Fitting a nanobody to a muconolactone isomerase domain

The surface covered by this nanobody consists of a helix, the long loop that follows it and a stretch of strand, all belonging to a muconolactone isomerase domain-containing protein from Pseudomonadota. The structures described here are computed, as is every gain, loss or absence of change; none is measured.

Target sequence: MEFLVRLEFAFPDEETKNAIVAAERDAGNALQEQGVLLRIWRDPGQPANWTLWKAADATEFHTIFSGLPAFPYFRNVRIHPLASHPIDPGHQV

Starting nanobody, 119 residues: QVQLQESGGGLVQSGGSLRLSCAASRNDFDLNLDGWYRQAPGNQRELVASIFPDGSTFYVDSVKGRFTISRDIAENTVYLQMNSLNPEDTAVYYCKGFRLEGGKSLQYWGKGTQVTVSS

This is the structural model for those sequences.
Amino acid sequence: MEFLVRLEFAFPDEETKNAIVAAERDAGNALQEQGVLLRIWRDPGQPANWTLWKAADATEFHTIFSGLPAFPYFRNVRIHPLASHPIDPGHQV
Amino acid sequence: QVQLQESGGGLVQSGGSLRLSCAASRNDFDLNLDGWYRQAPGNQRELVASIFPDGSTFYVDSVKGRFTISRDIAENTVYLQMNSLNPEDTAVYYCKGFRLEGGKSLQYWGKGTQVTVSS
Repeated sequence: MEFLVRLEFAFPDEETKNAIVAAERDAGNALQEQGVLLRIWRDPGQPANWTLWKAADATEFHTIFSGLPAFPYFRNVRIHPLASHPIDPGHQV
Repeated sequence: QVQLQESGGGLVQSGGSLRLSCAASRNDFDLNLDGWYRQAPGNQRELVASIFPDGSTFYVDSVKGRFTISRDIAENTVYLQMNSLNPEDTAVYYCKGFRLEGGKSLQYWGKGTQVTVSS
């Protein structure tokens, strides 16, 4: 399954932000190599991003997502599970 | 040692309601409760509902509209209100939490509470 996520982040101070962002980047890079984090975009002008995830189901997705270093600082999280569409059926096998 | 304790399970007839509770130690304010999972006999543990740090929620399709997750920050407790129960909801229900330790998010699980829905 694929999961489209929009989230915002709010850090309590600059020291925490710098430490967590570095760890989050490392985790994100590893997840991209595993084919779990497919795409990530900045939401322009906001402390927010859009991400596209691949996981077997919502349980696997949430297990990975809730383990992210930045997870305690996520705000306004919106998760959209996505199904295949007849025009593009092959990317969700 | 971290302890999560679920309660509120039991036997209920189809169409009935139950309210599950999961409490962390009152003195463990660093433990953040973030979700409910369930495991039926012969199945893998599956997500039911999650609650994020700002109070926003997510529900799997099979429970959406019937179950409600909520949190009492002062009591360090998370709840699952389960309405319109059917036999397919029969499972052991687990709560989950996390704690930041040394910049890492560590995951913790409750011991589980049995929910049985009779037809």

Numbering is sequential along each chain and follows no antibody scheme. Residues belong to the binder unless marked as the target's.

At the start, framework residues Tyr37 and Leu47 lie against the target helix, where Ser50 hydrogen-bonds to target His62 and Lys96 to target Ser66. Phe52, in the second of the three binding loops (CDR2), sits among target His62, Phe65, Phe71, Val77 and Ile79. Its neighbors extend along the target's loop and strand, and CDR3 also meets the loop.

1. The first mutant changes Ser50 to Asn and Asp54 to Ser, both in CDR2. Ser50 bonds to target His62, while Asp54 rests against target Arg75 and hydrogen-bonds to the backbone of target Asn76. Binding is predicted to deteriorate sharply, and the starting design stays. No reliable bound arrangement emerges, so neither mutation can be singled out.

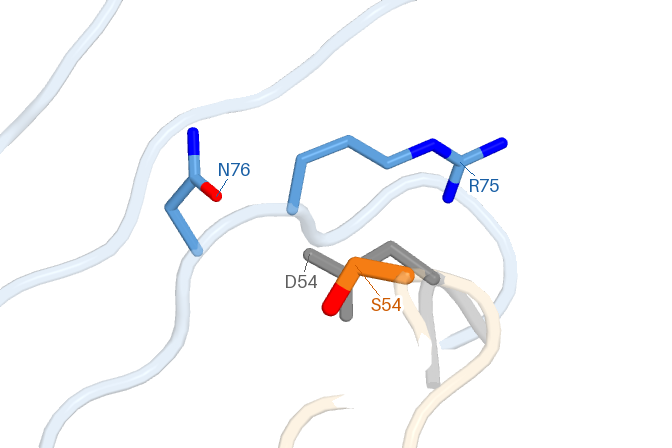
Asp54 to Ser near target Arg75 and Asn76, overlaid on the earlier design's pose, with the old side chain gray, the new one orange and target residues blue. These views use one predicted model apiece and draw its polar contacts as dashes; some don't hold up in repeat predictions, and the text doesn't count them.

2. In CDR3, Leu100 to Ile is paired with Gln107 to His. Leu100 touches target Pro72, and Gln107 only grazes target Ser66 and Gly67. The computed effect on binding is favorable, and this mutant becomes the best design so far. Ile100 keeps the proline contact, while His107 settles against target Ser66 and hydrogen-bonds to its backbone. This may outweigh the loss of the Lys96 bond to that serine, although the gain belongs to the pair.

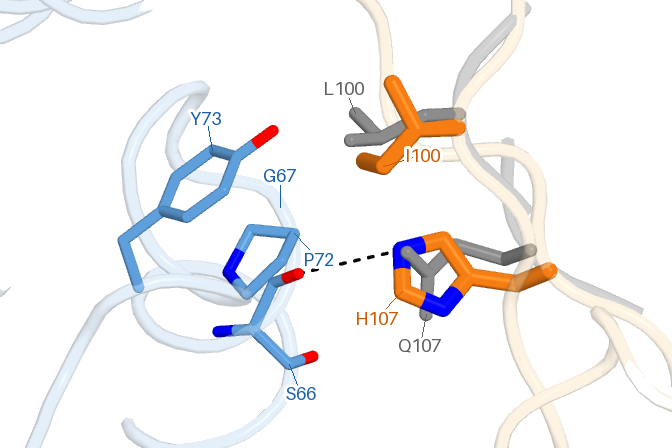
Gln107 to His and Leu100 to Ile, with target Ser66, Gly67, Pro72 and Tyr73.

3. Pro53 to Leu and Phe58 to Glu alter CDR2, where Pro53 touches target Pro72 and Phe58 covers target Ile79 and Pro81. The prediction is strongly unfavorable. The mutant cannot be placed with confidence; plausibly, a charged glutamate is ill suited to the nonpolar strand.

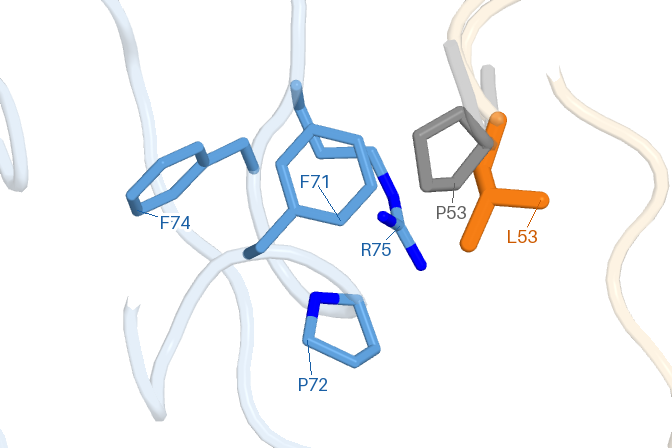
Pro53 to Leu, overlaid on the earlier pose, with target Phe71, Pro72, Phe74 and Arg75.

4. Phe98 to Thr removes a CDR3 ring that lies against target Phe71 and Pro72. Predicted binding improves, and the mutation is carried forward. Thr98 merely brushes target Ser66, and His107 loses its packing there, but Asp34 now hydrogen-bonds to target His62 and Pro53 reaches target Phe71. The bulky ring may have been keeping other residues from seating well.

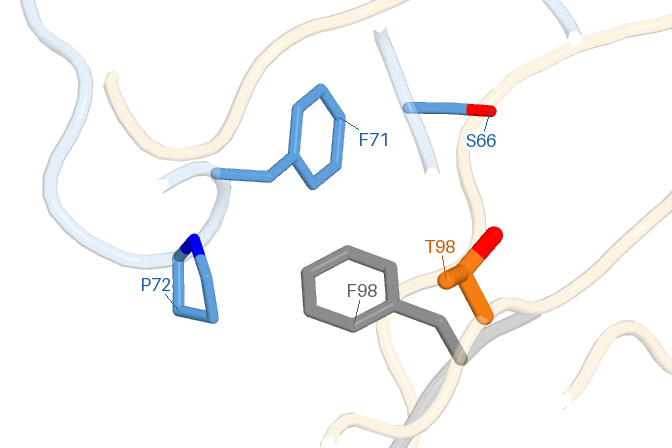
Phe98 to Thr, with target Ser66, Phe71 and Pro72.

5. Asp54 to Gln and Phe58 to Ala change the residues that meet target Arg75 and Asn76, and target Ile79 and Pro81, respectively. The modelled effect is very unfavorable. There is no dependable complex to inspect, though alanine is probably too small to cover the strand.

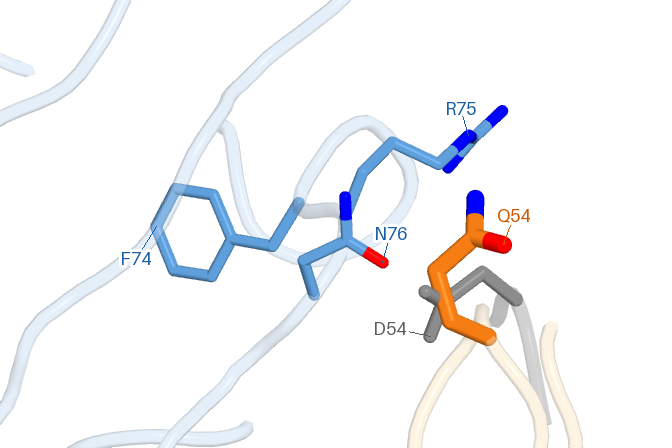
Asp54 to Gln, with target Phe74, Arg75 and Asn76.

6. Ser50 to Thr adds a methyl group to a side chain that touches and hydrogen-bonds to target His62. The prediction goes against it. Thr50 keeps those contacts, but Asp34 loses its backbone hydrogen bond with the histidine, and Ser56 loses its bond to the backbone of target Val77. The extra branch seems to displace nearby polar groups.

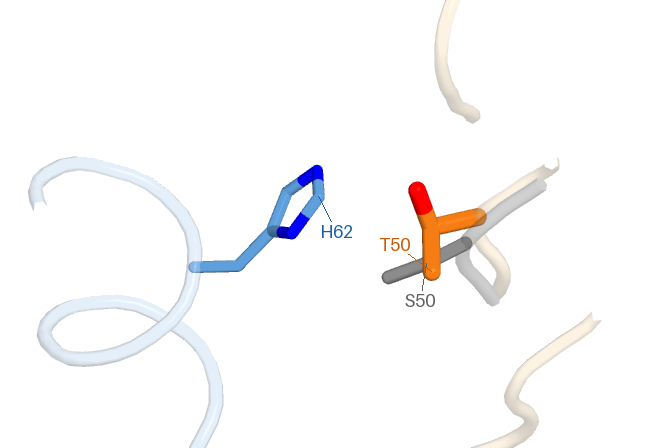
Ser50 to Thr beside target His62.

7. Asn32 to Leu in CDR1 accompanies Ser105 to Gly in CDR3. Asn32 scarcely reaches target Phe71 and Pro72, and Ser105 rests on target Gly67. Binding is expected to improve, and both mutations join the best design so far. Leu32 packs against the two rings, Gly105 makes a backbone-to-backbone hydrogen bond with target Gly67, and His107 bonds to the backbone of target Thr63. A better nonpolar match and a closer backbone approach may both contribute.

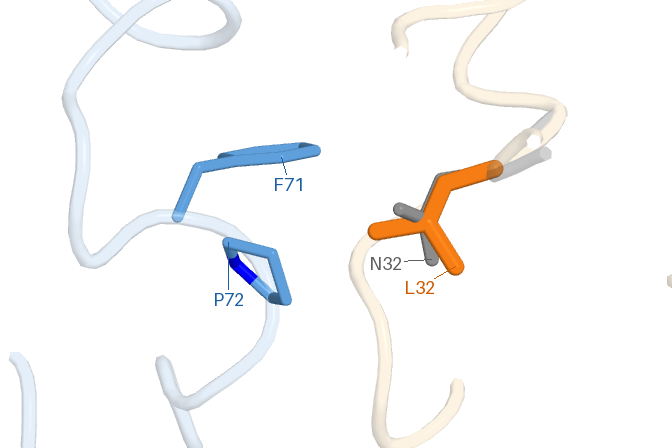
Asn32 to Leu, with target Phe71 and Pro72.

8. Ser56 to Val and Lys96 to Phe replace polar residues bonded to the backbone of target Val77 and to target Ser66, respectively. The computed effect is a large loss. Those bonds disappear, and Phe96 lies against target His62, which loses its bonds to Asp34. New hydrogen bonds from Tyr37 and His107 apparently cannot make up for the disrupted network.

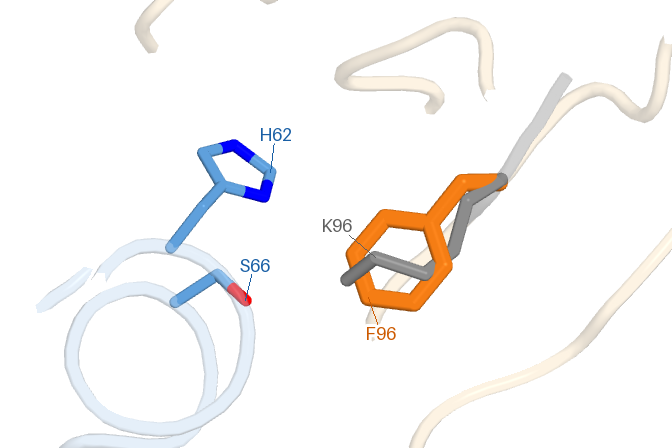
Lys96 to Phe, with target His62 and Ser66.

9. Leu32 to Phe enlarges the side chain on target Phe71 and Pro72, while Gly105 to Ser restores the original residue beside target Gly67. The prediction is far poorer. Phe32 touches only target Phe71, Ser105 trades the backbone bond for simple contact, and His107 lets go of target Thr63. Added bulk at either site could spoil the close fit.

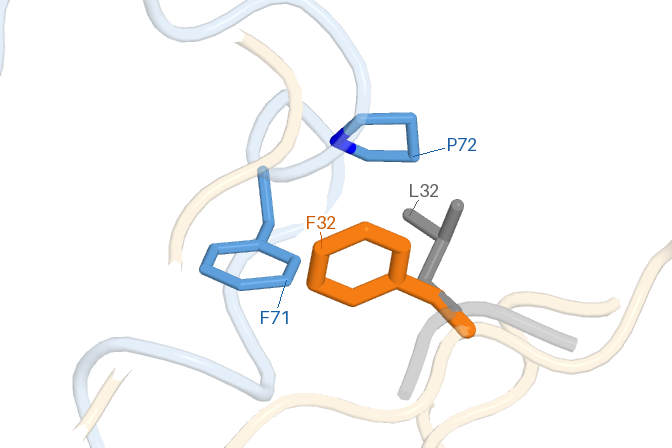
Leu32 to Phe, with target Phe71 and Pro72.

10. Ser50 to Lys and Gly105 to Thr enlarge the small residues bonded to target His62 and Gly67, respectively. Predicted binding deteriorates greatly. No convincing complex forms in the model. Crowding is a reasonable guess, consistent with the earlier enlargements at both positions.

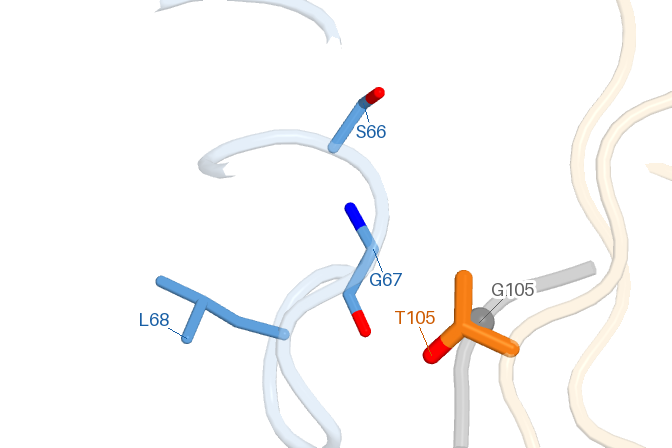
Gly105 to Thr, overlaid on the earlier pose, with target Ser66, Gly67 and Leu68.

11. Asp34 to Glu in CDR1 is combined with Pro53 to Glu. Asp34 bonds to target His62 and touches target Phe71; Pro53 lies on target Phe71 and Pro72. The modelled effect is strongly unfavorable. Glu34 still bonds to the histidine but loses the backbone interaction, Glu53 leaves the rings for target Arg75, and Lys96 releases target Ser66. Approaching an opposite charge does not seem to repay these losses.

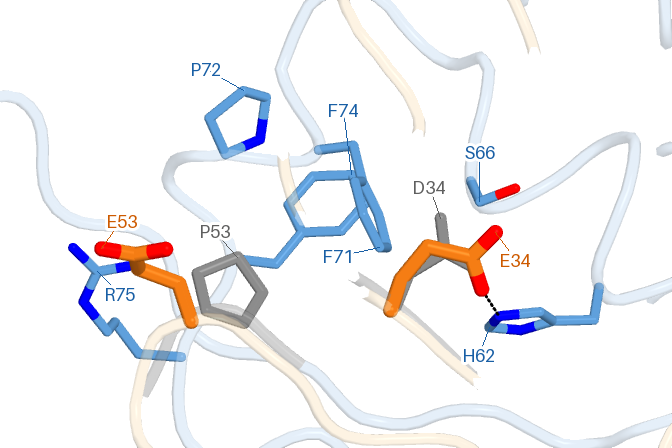
Asp34 to Glu and Pro53 to Glu, with target residues including His62, Phe71, Pro72 and Arg75.

12. Asp34 to Ile, made alone, removes the carboxylate beside target His62 and Phe71. The computed verdict is much worse. Ile34 packs against both residues without hydrogen bonding, Phe52 loses contact with the histidine, and Lys96 loses its bond to target Ser66. Nonpolar contact appears a poor substitute for polar pairing here.

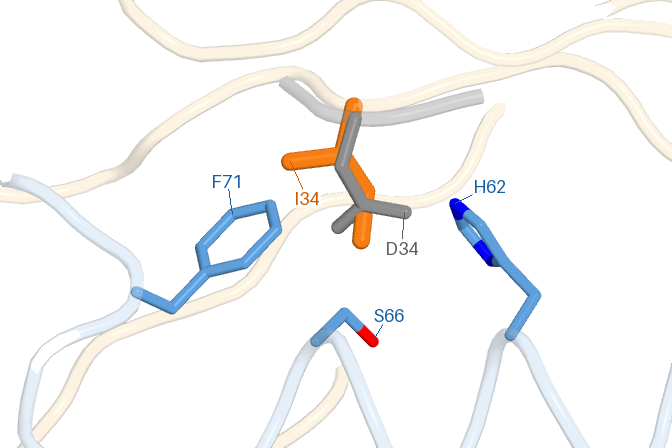
Asp34 to Ile, with target His62, Ser66 and Phe71.

13. Phe58 to Leu puts a smaller nonpolar side chain in place of the ring covering target Ile79 and Pro81. Binding is predicted to fall steeply. Leu58 hardly reaches target Ile79, and Asp34 and Ser50 lose their bonds to target His62, although Tyr37 gains one. The ring probably both covers the strand and steadies the wider interface.

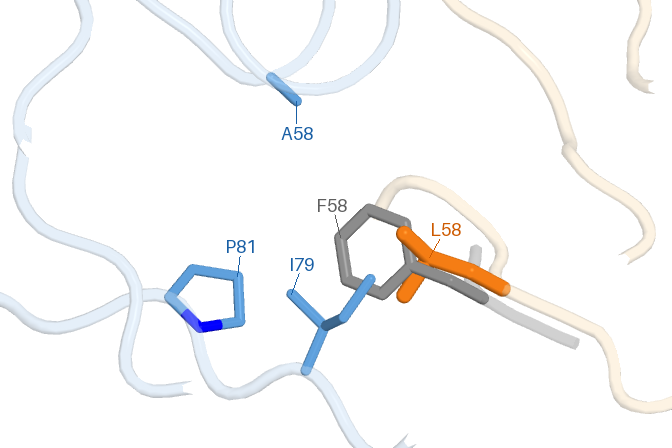
Phe58 to Leu, with target Ala58, Ile79 and Pro81.

14. Asp54 to Asn removes a charge beside target Arg75 and Asn76, and Gly105 to Pro stiffens the backbone bonded to target Gly67. The expected effect on binding is very unfavorable. Asn54 still touches the arginine and bonds to target Asn76, though no longer to its backbone. Pro105, which lacks an amide hydrogen, touches target Gly67 without bonding, and Asp34 loses its bonds to target His62. Either mutation could be responsible.

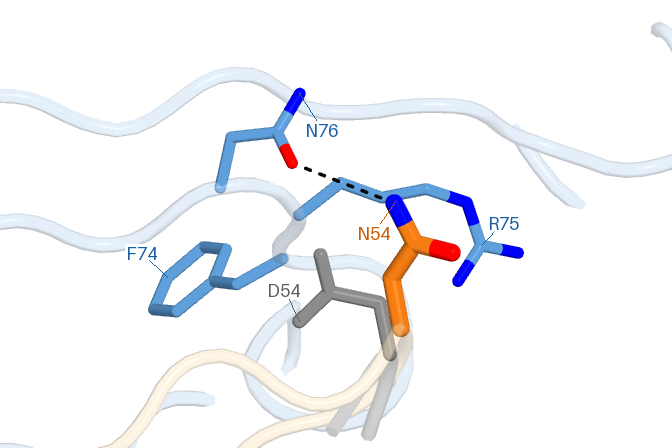
Asp54 to Asn, with target Phe74, Arg75 and Asn76.

15. Phe58 to Ile and Ile100 to Val shrink two side chains, the first on target Ile79 and Pro81, the second now spanning target Gly67, Pro69 and Pro72. The prediction is far worse. Ile58 leaves the strand for target His62, which loses its bonds to Asp34, and Val100 no longer reaches target Gly67. The resemblance to the Leu58 mutant suggests that the missing ring matters.

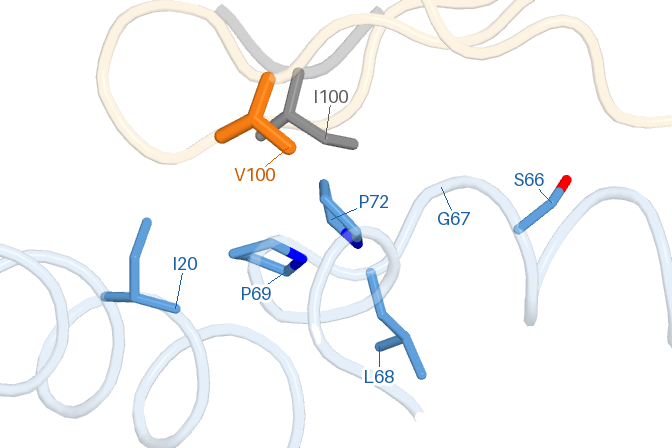
Ile100 to Val, with target residues including Gly67, Pro69 and Pro72.

16. Leu32 to Trp and Asp54 to Arg enlarge the residues facing target Phe71 and Pro72, and target Arg75 and Asn76, respectively. Modelled binding weakens. Trp32 keeps the ring contacts, but Arg54 loses the backbone bond to target Asn76 and lies against target Arg75, where like charges may repel.

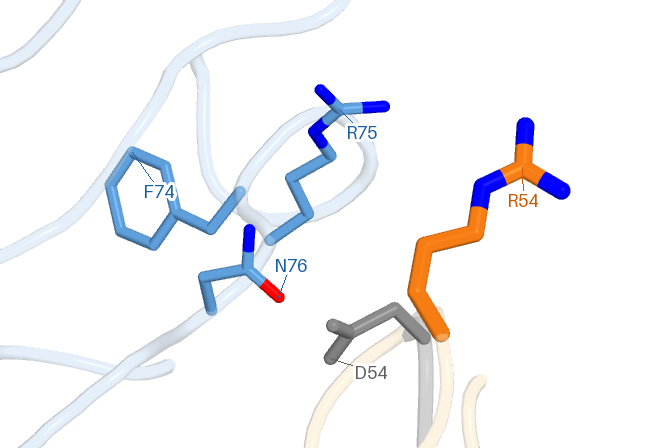
Asp54 to Arg, with target Phe74, Arg75 and Asn76.

17. Asp54 to Lys reverses the charge beside target Arg75, while Phe58 to Val removes the ring from target Ile79 and Pro81. The computed effect is severely unfavorable. The model finds no trustworthy placement, so charge repulsion and an uncovered strand remain inferences.

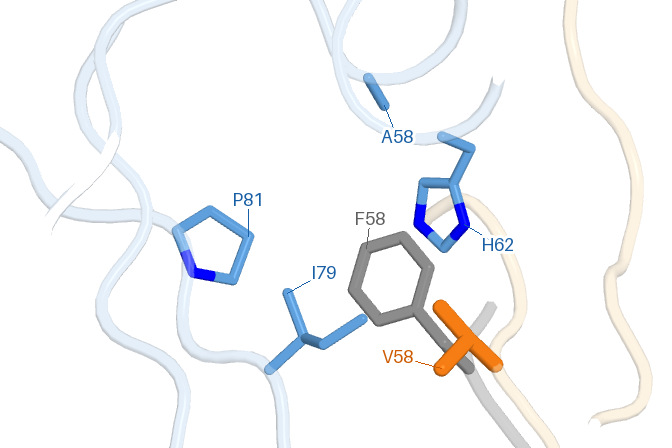
Phe58 to Val, with target Ala58, His62, Ile79 and Pro81.

18. Asp34 to Ile returns, now with Pro53 to Arg. Both old residues touch target Phe71, with Asp34 also bonding to target His62 and Pro53 meeting target Pro72. The prediction is unfavorable. Ile34 makes no lasting contact, and Arg53 brings its positive charge close to target Arg75. The contacts do not clearly explain why the loss is milder than with Ile34 alone.

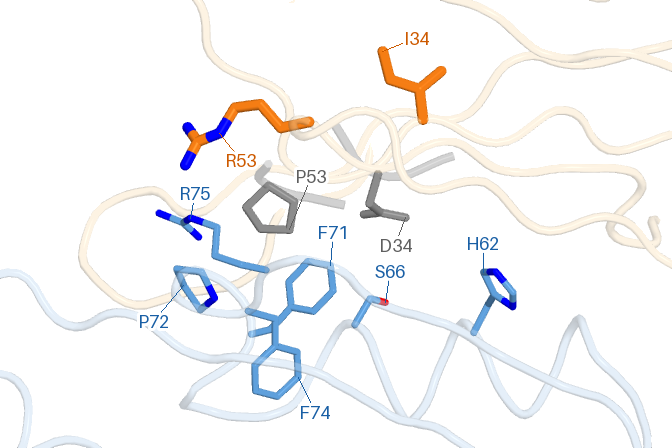
Pro53 to Arg and Asp34 to Ile, with target residues including His62, Phe71, Pro72 and Arg75.

19. Gly103 to Tyr adds a ring at a CDR3 position that only skims target Ala23 and Pro69. Predicted binding persists about unchanged, and the mutation is not kept. Tyr103 lies against target Ile20, Ala23 and Pro69, but Ile100 loses contact with target Gly67 and Pro69, so gain and loss may cancel.

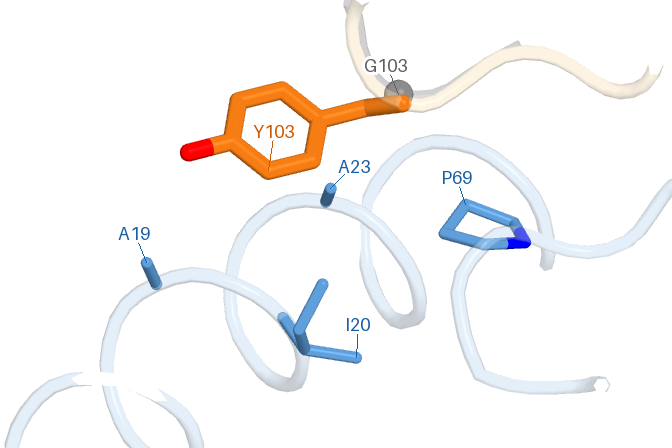
Gly103 to Tyr, with target Ala19, Ile20, Ala23 and Pro69.

The best design overall is mutant 7, which carries Asn32 to Leu, Phe98 to Thr, Leu100 to Ile, Ser105 to Gly and Gln107 to His. It is predicted to bind far better than the starting design, and its interface is modelled with confidence.

Final sequence: QVQLQESGGGLVQSGGSLRLSCAASRNDFDLLLDGWYRQAPGNQRELVASIFPDGSTFYVDSVKGRFTISRDIAENTVYLQMNSLNPEDTAVYYCKGTRIEGGKGLHYWGKGTQVTVSS

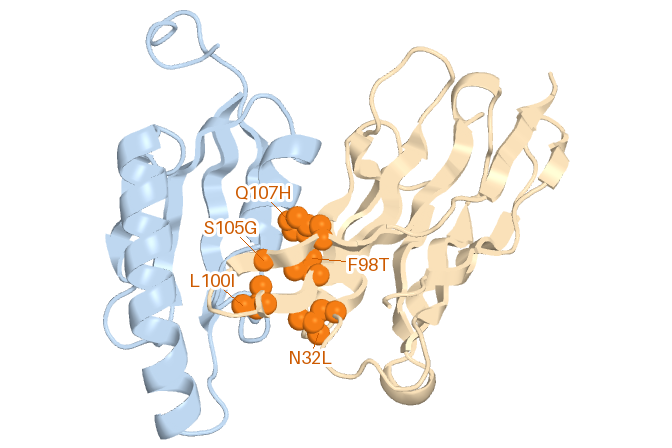
The final complex, with the target pale blue, the binder pale orange and the side chains that differ from the start as orange spheres.

Against this target, the predictions favor compact polar side chains at the helix and well-fitted nonpolar ones around them. Asp34 and Ser50 bond to target His62, Lys96 to target Ser66 and His107 to the backbone of target Thr63, with Tyr37 and Leu47 packed alongside. Aromatic Phe52, never varied here, bridges helix, loop and strand, and position 58 favors its ring over target Ile79 and Pro81. Along the target loop, Leu32, Pro53 and Ile100 supply moderate nonpolar bulk, position 98 does better with threonine than phenylalanine, and Asp54, Ser56 and Gly105 bond to exposed backbone.

Single mutations argue against branching at position 50, a nonpolar residue at 34 and loss of the ring at 58. Less certainly, because the evidence comes from paired mutations, the predictions also disfavor positive charge near target Arg75, nonpolar replacements at 56 and 96, and anything larger than glycine at 105.